# Minibinder variants against a DUF4440 domain-containing protein

The target was a DUF4440 domain-containing protein.

Target sequence: MDTEIRQLEEALRIAMLTSDVAALDGLIADALIFVGPSGEVFGKQDDLALHRSGRQKLSMAEWQSVEIALHDQTAVALTTADLAGTFDGAAFSGRFRYCRFWGKTDGVWQVLGGSVVALPPAMETIA

Starting binder sequence: MLEEFKEKLKEFAKDEPEEYLEALKKALKDVEEGKGSIVKVGEEKGFMFYITKENVIAVLLFMDGKRIRFIAEKLSIEEAKKFLEEMIKILEQ

Predicted starting complex, target first:
Amino acid sequence: MDTEIRQLEEALRIAMLTSDVAALDGLIADALIFVGPSGEVFGKQDDLALHRSGRQKLSMAEWQSVEIALHDQTAVALTTADLAGTFDGAAFSGRFRYCRFWGKTDGVWQVLGGSVVALPPAMETIA
Amino acid sequence: MLEEFKEKLKEFAKDEPEEYLEALKKALKDVEEGKGSIVKVGEEKGFMFYITKENVIAVLLFMDGKRIRFIAEKLSIEEAKKFLEEMIKILEQ
Repeated sequence: MDTEIRQLEEALRIAMLTSDVAALDGLIADALIFVGPSGEVFGKQDDLALHRSGRQKLSMAEWQSVEIALHDQTAVALTTADLAGTFDGAAFSGRFRYCRFWGKTDGVWQVLGGSVVALPPAMETIA
Repeated sequence: MLEEFKEKLKEFAKDEPEEYLEALKKALKDVEEGKGSIVKVGEEKGFMFYITKENVIAVLLFMDGKRIRFIAEKLSIEEAKKFLEEMIKILEQ
């Protein structure tokens, strides 16, 4: 049953939306390897620093879908997210697809790695 | 939001009252000790308390027809203590 990972994805959403560094610290493995939308590779401390510094601040985060493949002590979560906020003071919004790899070590699930890509915007409604 | 959380938690606990009570007591102990932890119970419906030193993220999951639904709340440490104490008292009756 994949409900544990779904609950953790929801906890992660809240932690990201509220820039909850303490919660993110517990949800993300120290050895995180994460590939951003431009192909840049980030570690855990890079990610925490974006939230801690306020360089990235979300005003909206909605999980439009969460699809999970669970395999023993690992899981792949494919999360389609609508995000909005600021990055270095510049407003952004868009739809993104996260592929997160969760791993359970010593009874604790953490994000071991992942990637995110930007998706094309939804079709515009012509006024 | 917290009231709907309480109602669903009471509903879920009817099916597994001892497991829910044990989980709530563990969550309260972890909150009081200021240690990070994750306390969860249930499968197709249930709750998870993600406890840090600064707050608790509480996530209830349940099915609404064929759709998965969440009730999620971020609680201060003091709010979490009061909520957990109240729920434990209710379930012990």

All structures here were predicted by computer, and every outcome was judged from the modelled interface rather than measured.

## 1. M48F and N55H

In the starting binder, the first parent, strand 2 residue M48 lay against target Q7 and L8, while loop residue N55 hydrogen-bonded to target D20. Changing them to phenylalanine and histidine was predicted to be harmful. The variant could not be placed reliably on the target. Either ring may have fitted poorly, but their effects could not be separated.

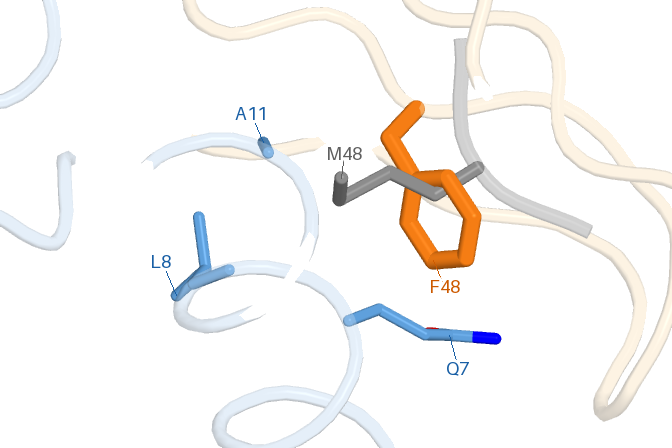
M48F beside target Q7, L8 and A11, with the old side chain in gray, the new one in orange and target residues in blue. Throughout, dashed lines are the polar contacts of just the one model drawn; a bond that most other predictions lack is treated as absent in the text.

## 2. F70E

Glutamate replaced the binder's F70, a strand 4 residue that covered target R6, Q7 and E10. The variant ranked worse than the parent, and its binding position was uncertain. In this background, removing the ring probably cost packing, and the new negative charge may have sat uneasily near target E10.

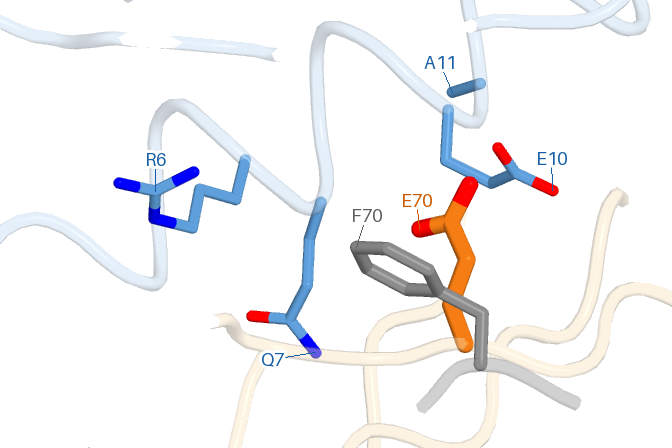
F70E overlaid on the parent's pose, with target R6, Q7 and E10.

## 3. I68R and K74L

Both changes fell on binder strand 4. I68 rested on target R6, while K74 touched target I14, hydrogen-bonded to T18 and formed a salt bridge with D20. The pair was predicted to be damaging, and no dependable complex emerged. Arginine could have repelled target R6, and leucine could not supply the lysine's polar bonds, so either change was a plausible cause.

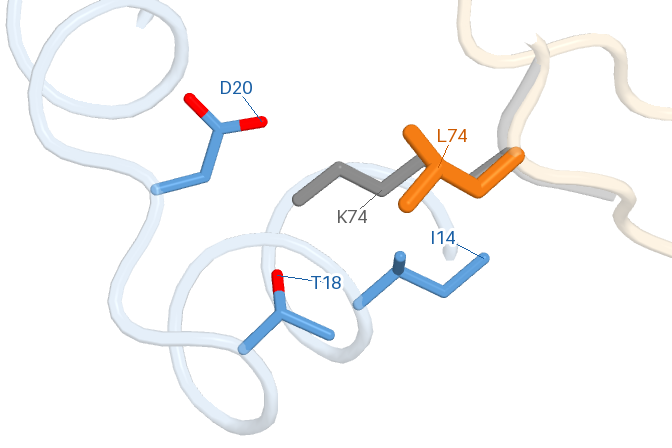
K74L overlaid on the parent's pose, with target I14, T18 and D20.

## 4. E44R, F47N and I57L

The binder's loop residue E44 only grazed target M1, as strand 2 residue F47 did target Q7, whereas I57 on strand 3 sat against target A11 and I14. With arginine, asparagine and leucine in their places, the design was predicted to bind worse. Its new contacts could not be assigned. I57 had the most packing to lose, though the other changes may have disturbed the binder's own structure.

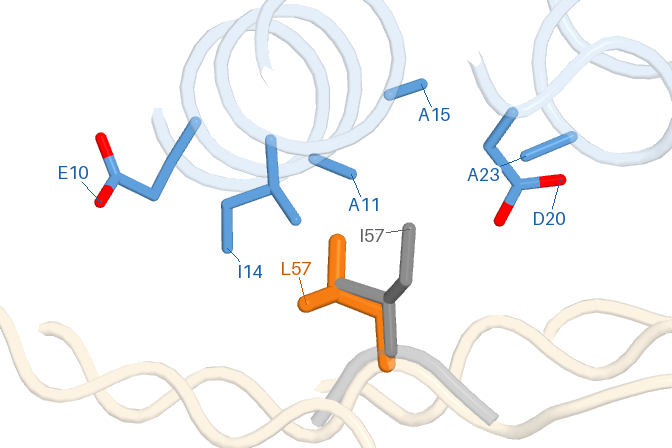
I57L overlaid on the parent's pose, near target A11, I14 and A15.

## 5. I68E, F70E and A72G

Two glutamates and a glycine replaced hydrophobic residues along binder strand 4. I68 had touched target R6, F70 had spanned target R6, Q7 and E10, and A72 had met target E10. The combination was predicted to be highly advantageous and became the parent.

E68 formed a salt bridge with target R6, despite lying near the like-charged target D2. E70 kept contact with target E10, and the backbone of G72 hydrogen-bonded to that residue. Removing the alanine methyl may have let the target's carboxylate approach the strand. Since F70E alone had ranked worse, the gain probably depended on I68E, A72G or both.

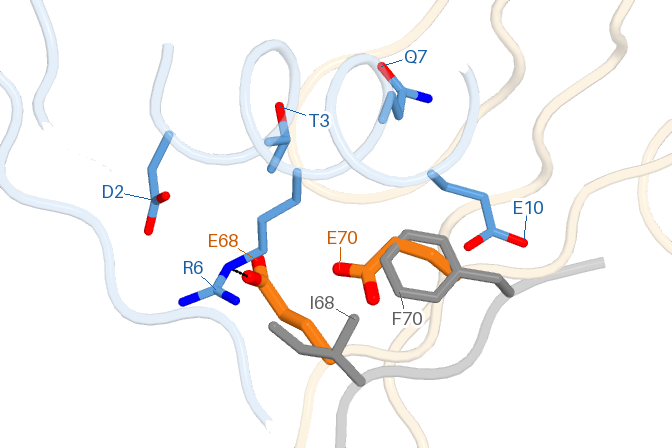
F70E and I68E with target D2, R6, Q7 and E10.

## 6. N55L, I57L and I71M

Leucines replaced the binder's N55, which bonded to target D20, and I57, which now contacted target A11, I14 and A15. Methionine replaced I71, a strand 4 residue that scarcely reached target E10. This trial ranked far worse and gave no trustworthy placement. Losing the polar group at position 55 was a likely cause, although the altered branching at position 57 could also have mattered.

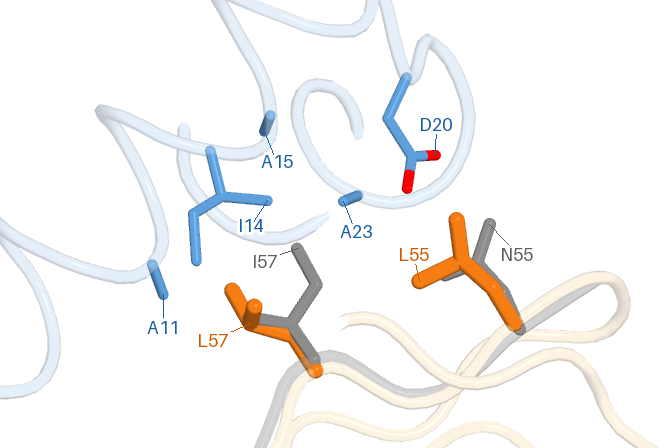
I57L and N55L overlaid on the parent's pose, with target A11, I14, A15 and D20.

## 7. I38E, F47L and E68F

Of the binder residues changed here, I38 on strand 1 had no consistent target contact, F47 brushed target Q7, and E68 held the salt bridge to target R6. Predicted binding was much worse than the parent's. The model left the complex unresolved. Phenylalanine could not replace the charge pairing, and a charge at position 38 might also have unsettled the binder's fold.

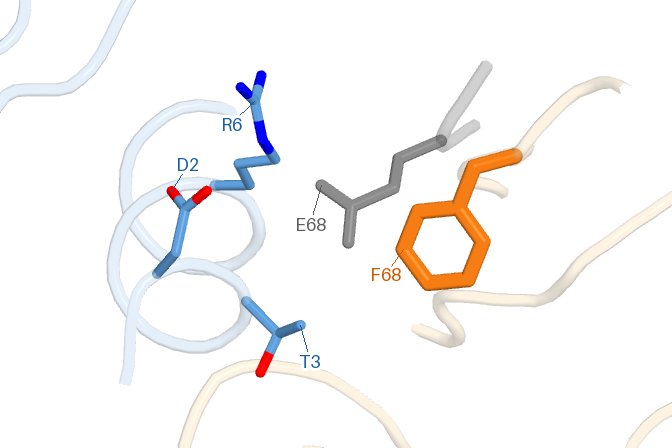
E68F overlaid on the parent's pose, with target D2, T3 and R6.

## 8. Y50I, N55K and E70Q

The binder's Y50, on strand 2, lay against target A23, G26 and L27 and hydrogen-bonded to the backbone of G26 and L27. N55 bonded to target D20, and E70 touched target E10. Substituting isoleucine, lysine and glutamine was predicted to be severely damaging, with no reliable binding geometry. Isoleucine lacked the tyrosine's reach and hydroxyl, which offered one explanation, but the trial did not isolate it.

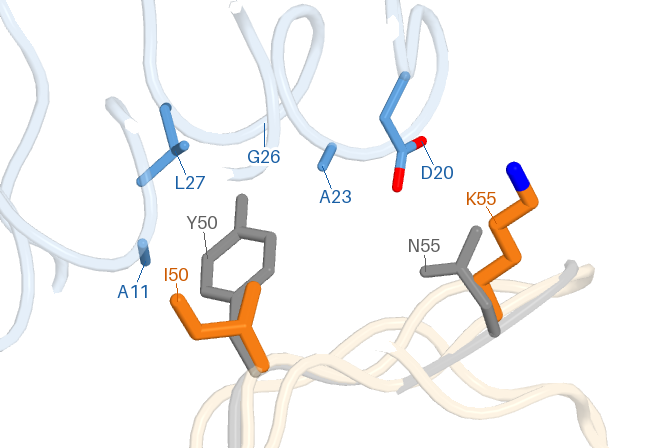
Y50I and N55K overlaid on the parent's pose, with target D20, A23, G26 and L27.

## 9. V59F

Phenylalanine replaced V59 on binder strand 3, where the valine nestled against target Q7, E10 and A11. This single change ranked far worse. No convincing complex was obtained. The ring was probably too large for the space between the binder's sheet and the target helix.

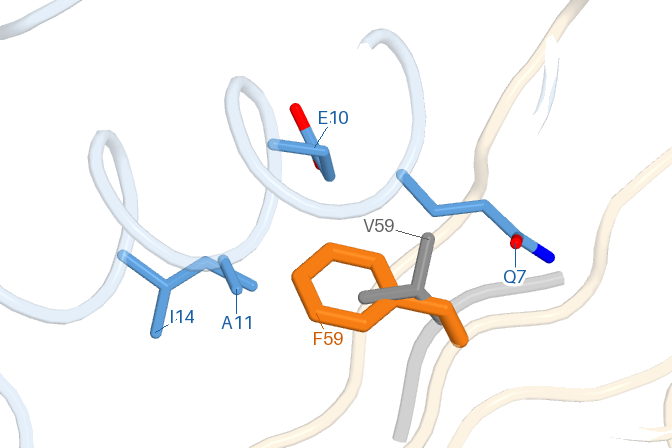
V59F overlaid on the parent's pose, with target Q7, E10, A11 and I14.

## 10. N55S

The binder's N55, hydrogen-bonded to target D20, was shortened to serine. The design was predicted to bind far better and was carried forward as the parent.

S55 retained the bond to target D20. Elsewhere, binder K40 gained a hydrogen bond to target Q7, while binder K74 lost its contact with target I14 and its hydrogen bond to T18. A smaller donor may have let the surfaces settle together more comfortably, though these contacts did not clearly explain so large a gain.

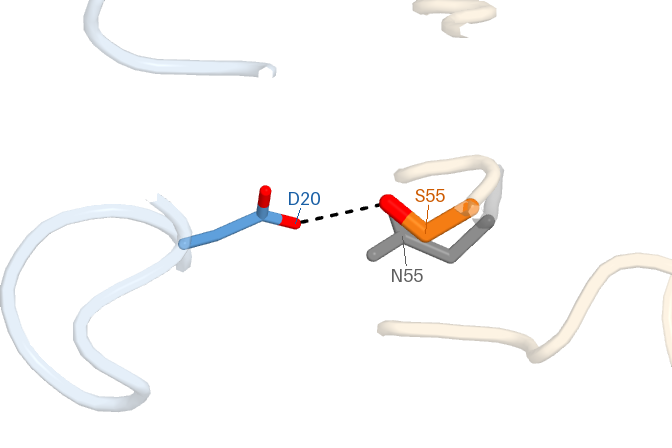
N55S with target D20.

## 11. I57N and I71Y

Asparagine replaced the binder's I57, which covered target A11, I14 and A15, and tyrosine replaced I71, which had only marginal contact with target E10. Together they were predicted to be very harmful. The binder's position became uncertain. A polar amide was probably a poor match for that hydrophobic patch, though a contribution from I71Y could not be excluded.

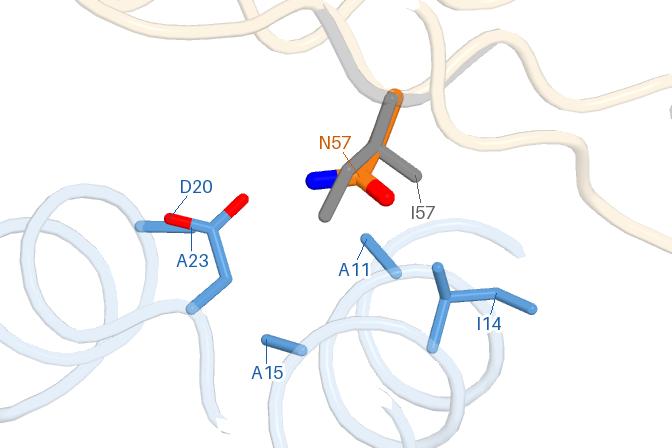
I57N overlaid on the parent's pose, near target A11, I14 and A15.

## 12. K29D, M48F and E70F

K29, on binder helix 2, made no lasting contact with the target and became aspartate. Phenylalanines replaced M48, which touched target Q7 and L8, and E70, which now touched target R6 and E10. The variant ranked far worse than the parent.

Both rings kept their predecessors' partners, but target Q7 lost its hydrogen bond to binder K40 and its packing with binder L61. M48F had also appeared in trial 1, suggesting that flexible methionine suited this spot better, although it was never changed alone.

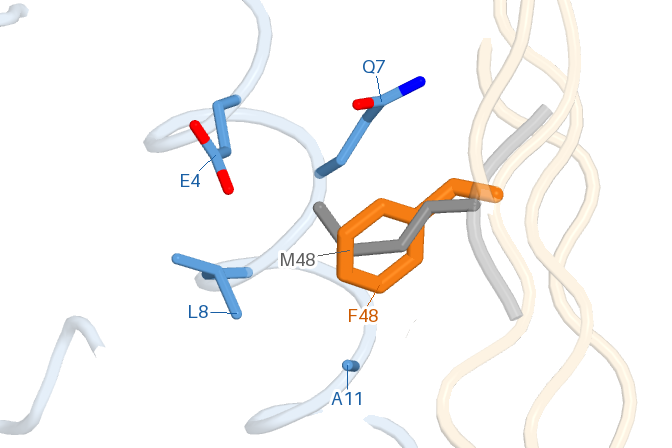
M48F with target E4, Q7, L8 and A11.

## 13. E54D

The binder's loop residue E54, which leaned on target A22, was shortened to aspartate. The change was predicted to be tolerated, ranking about level with the parent, which was retained. D54 kept the negative charge but hardly reached target A22, suggesting that this packing contributed little.

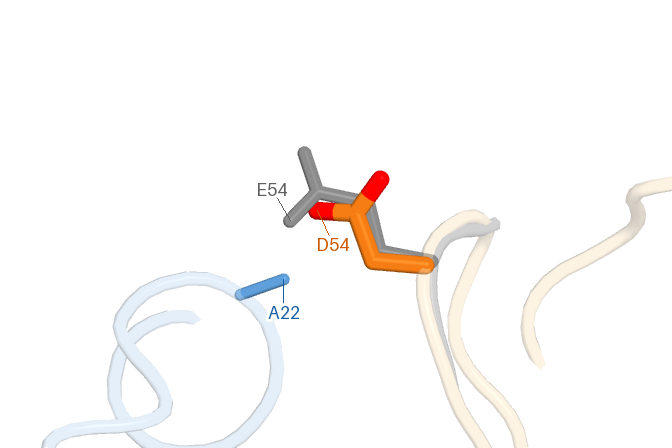
E54D with target A22.

## 14. S55L

Leucine replaced the binder's S55, the hydrogen-bond partner of target D20. The design was predicted to bind much worse and could not be positioned with confidence. A bulky nonpolar side chain probably crowded the aspartate while offering it no hydrogen bond, a reading that also fitted trial 6.

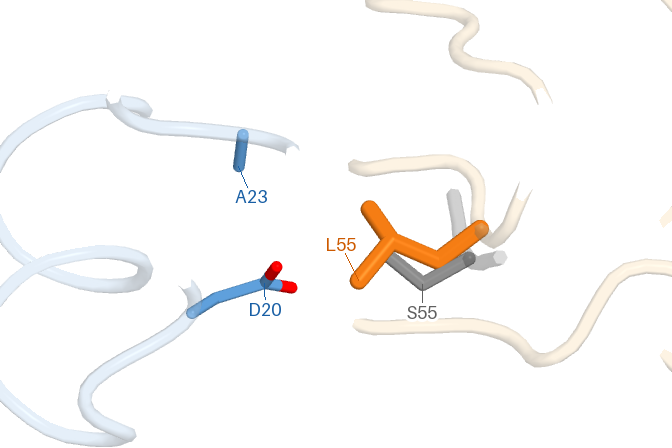
S55L with target D20 and A23.

## 15. E54R

This change reversed the charge of binder E54, next to target A22. It was predicted to be strongly damaging. R54 only skimmed target A22, but so had the harmless aspartate, so the contacts did not explain the result. The loop may have favored a negative charge or a shorter side chain.

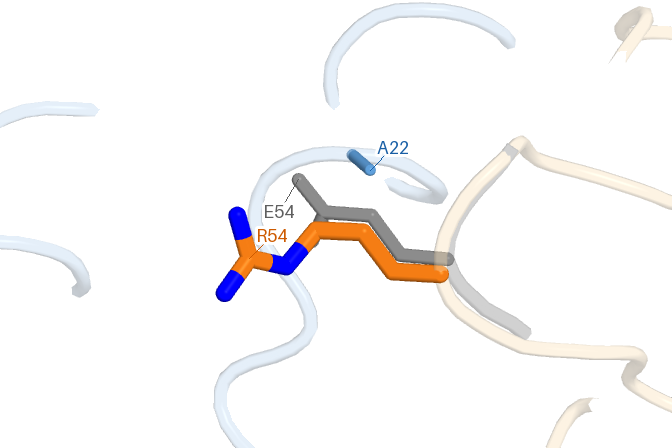
E54R with target A22.

## 16. L61Y and E70Y

Tyrosines replaced the binder's L61, on strand 3 against target T3 and Q7, and E70, against target R6 and E10. The pair was predicted to be helpful, and this variant became the parent.

Y61 kept the leucine's partners, while Y70 reached target Q7 as well as R6 and E10. Binder K40 lost its contacts with target E4 and Q7, and binder E43 lost a backbone hydrogen bond to target T3. Broader aromatic packing on the helix may have outweighed those losses, but neither tyrosine could be credited separately.

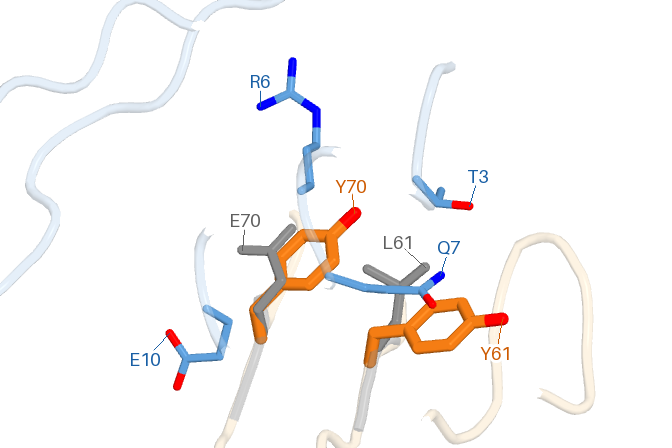
E70Y and L61Y with target T3, R6, Q7 and E10.

## 17. T52N and E54D

Asparagine replaced the binder's loop residue T52, which contacted target A22 and A23, and aspartate replaced E54, which contacted target A22. The result ranked far worse than the parent. Both new residues touched target A22, but the contact with target A23 disappeared. Because E54D had been predicted to be harmless in an earlier parent, T52N was the likelier cause, perhaps through loss of the threonine methyl.

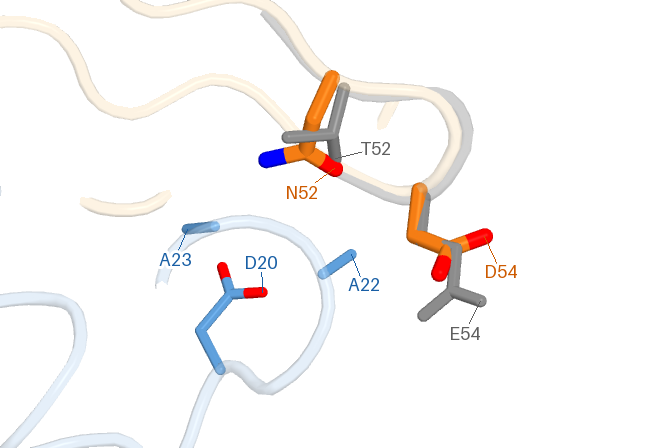
T52N and E54D with target D20, A22 and A23.

## What the predictions favored

The best design came from trial 16 and ranked far better than the start, with a confidently predicted interface. Relative to the starting sequence, it carried N55S, L61Y, I68E, F70Y and A72G.

Final binder sequence: MLEEFKEKLKEFAKDEPEEYLEALKKALKDVEEGKGSIVKVGEEKGFMFYITKESVIAVLYFMDGKRERYIGEKLSIEEAKKFLEEMIKILEQ

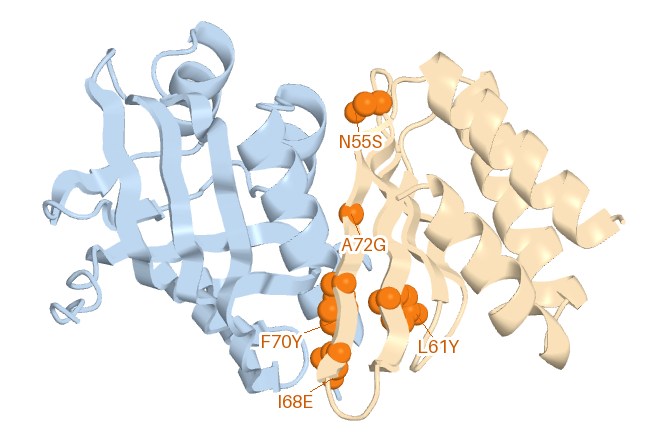
The final complex, with the target in pale blue, the binder in pale orange and side chains that differ from the start as orange spheres.

The predictions favored a binder sheet with an aliphatic center laid across the target's helices. Binder M48 met target Q7 and L8, I57 covered target A11, I14 and A15, and compact V59 fitted against target E10 and A11. Tyrosines flanked this center, with Y50 bonding to the backbone of target G26 and L27, and Y61 and Y70 together covering target T3, R6, Q7 and E10.

Around that packing, the favored design gave the target's charged residues polar partners. Target D20 was best served by a small hydrogen-bond donor, serine, at binder position 55, alongside a salt bridge from K74. Acidic E68 paired with target R6, and G72 offered its backbone to target E10, although those changes were only introduced together.

The clearest things to avoid, each tested alone, were a large ring at binder position 59, leucine at 55, arginine at 54, and glutamate at 70 without the accompanying strand 4 changes. Combined changes argued less directly against phenylalanine at 48, asparagine at 52, and replacing Y50, I57, E68 or K74.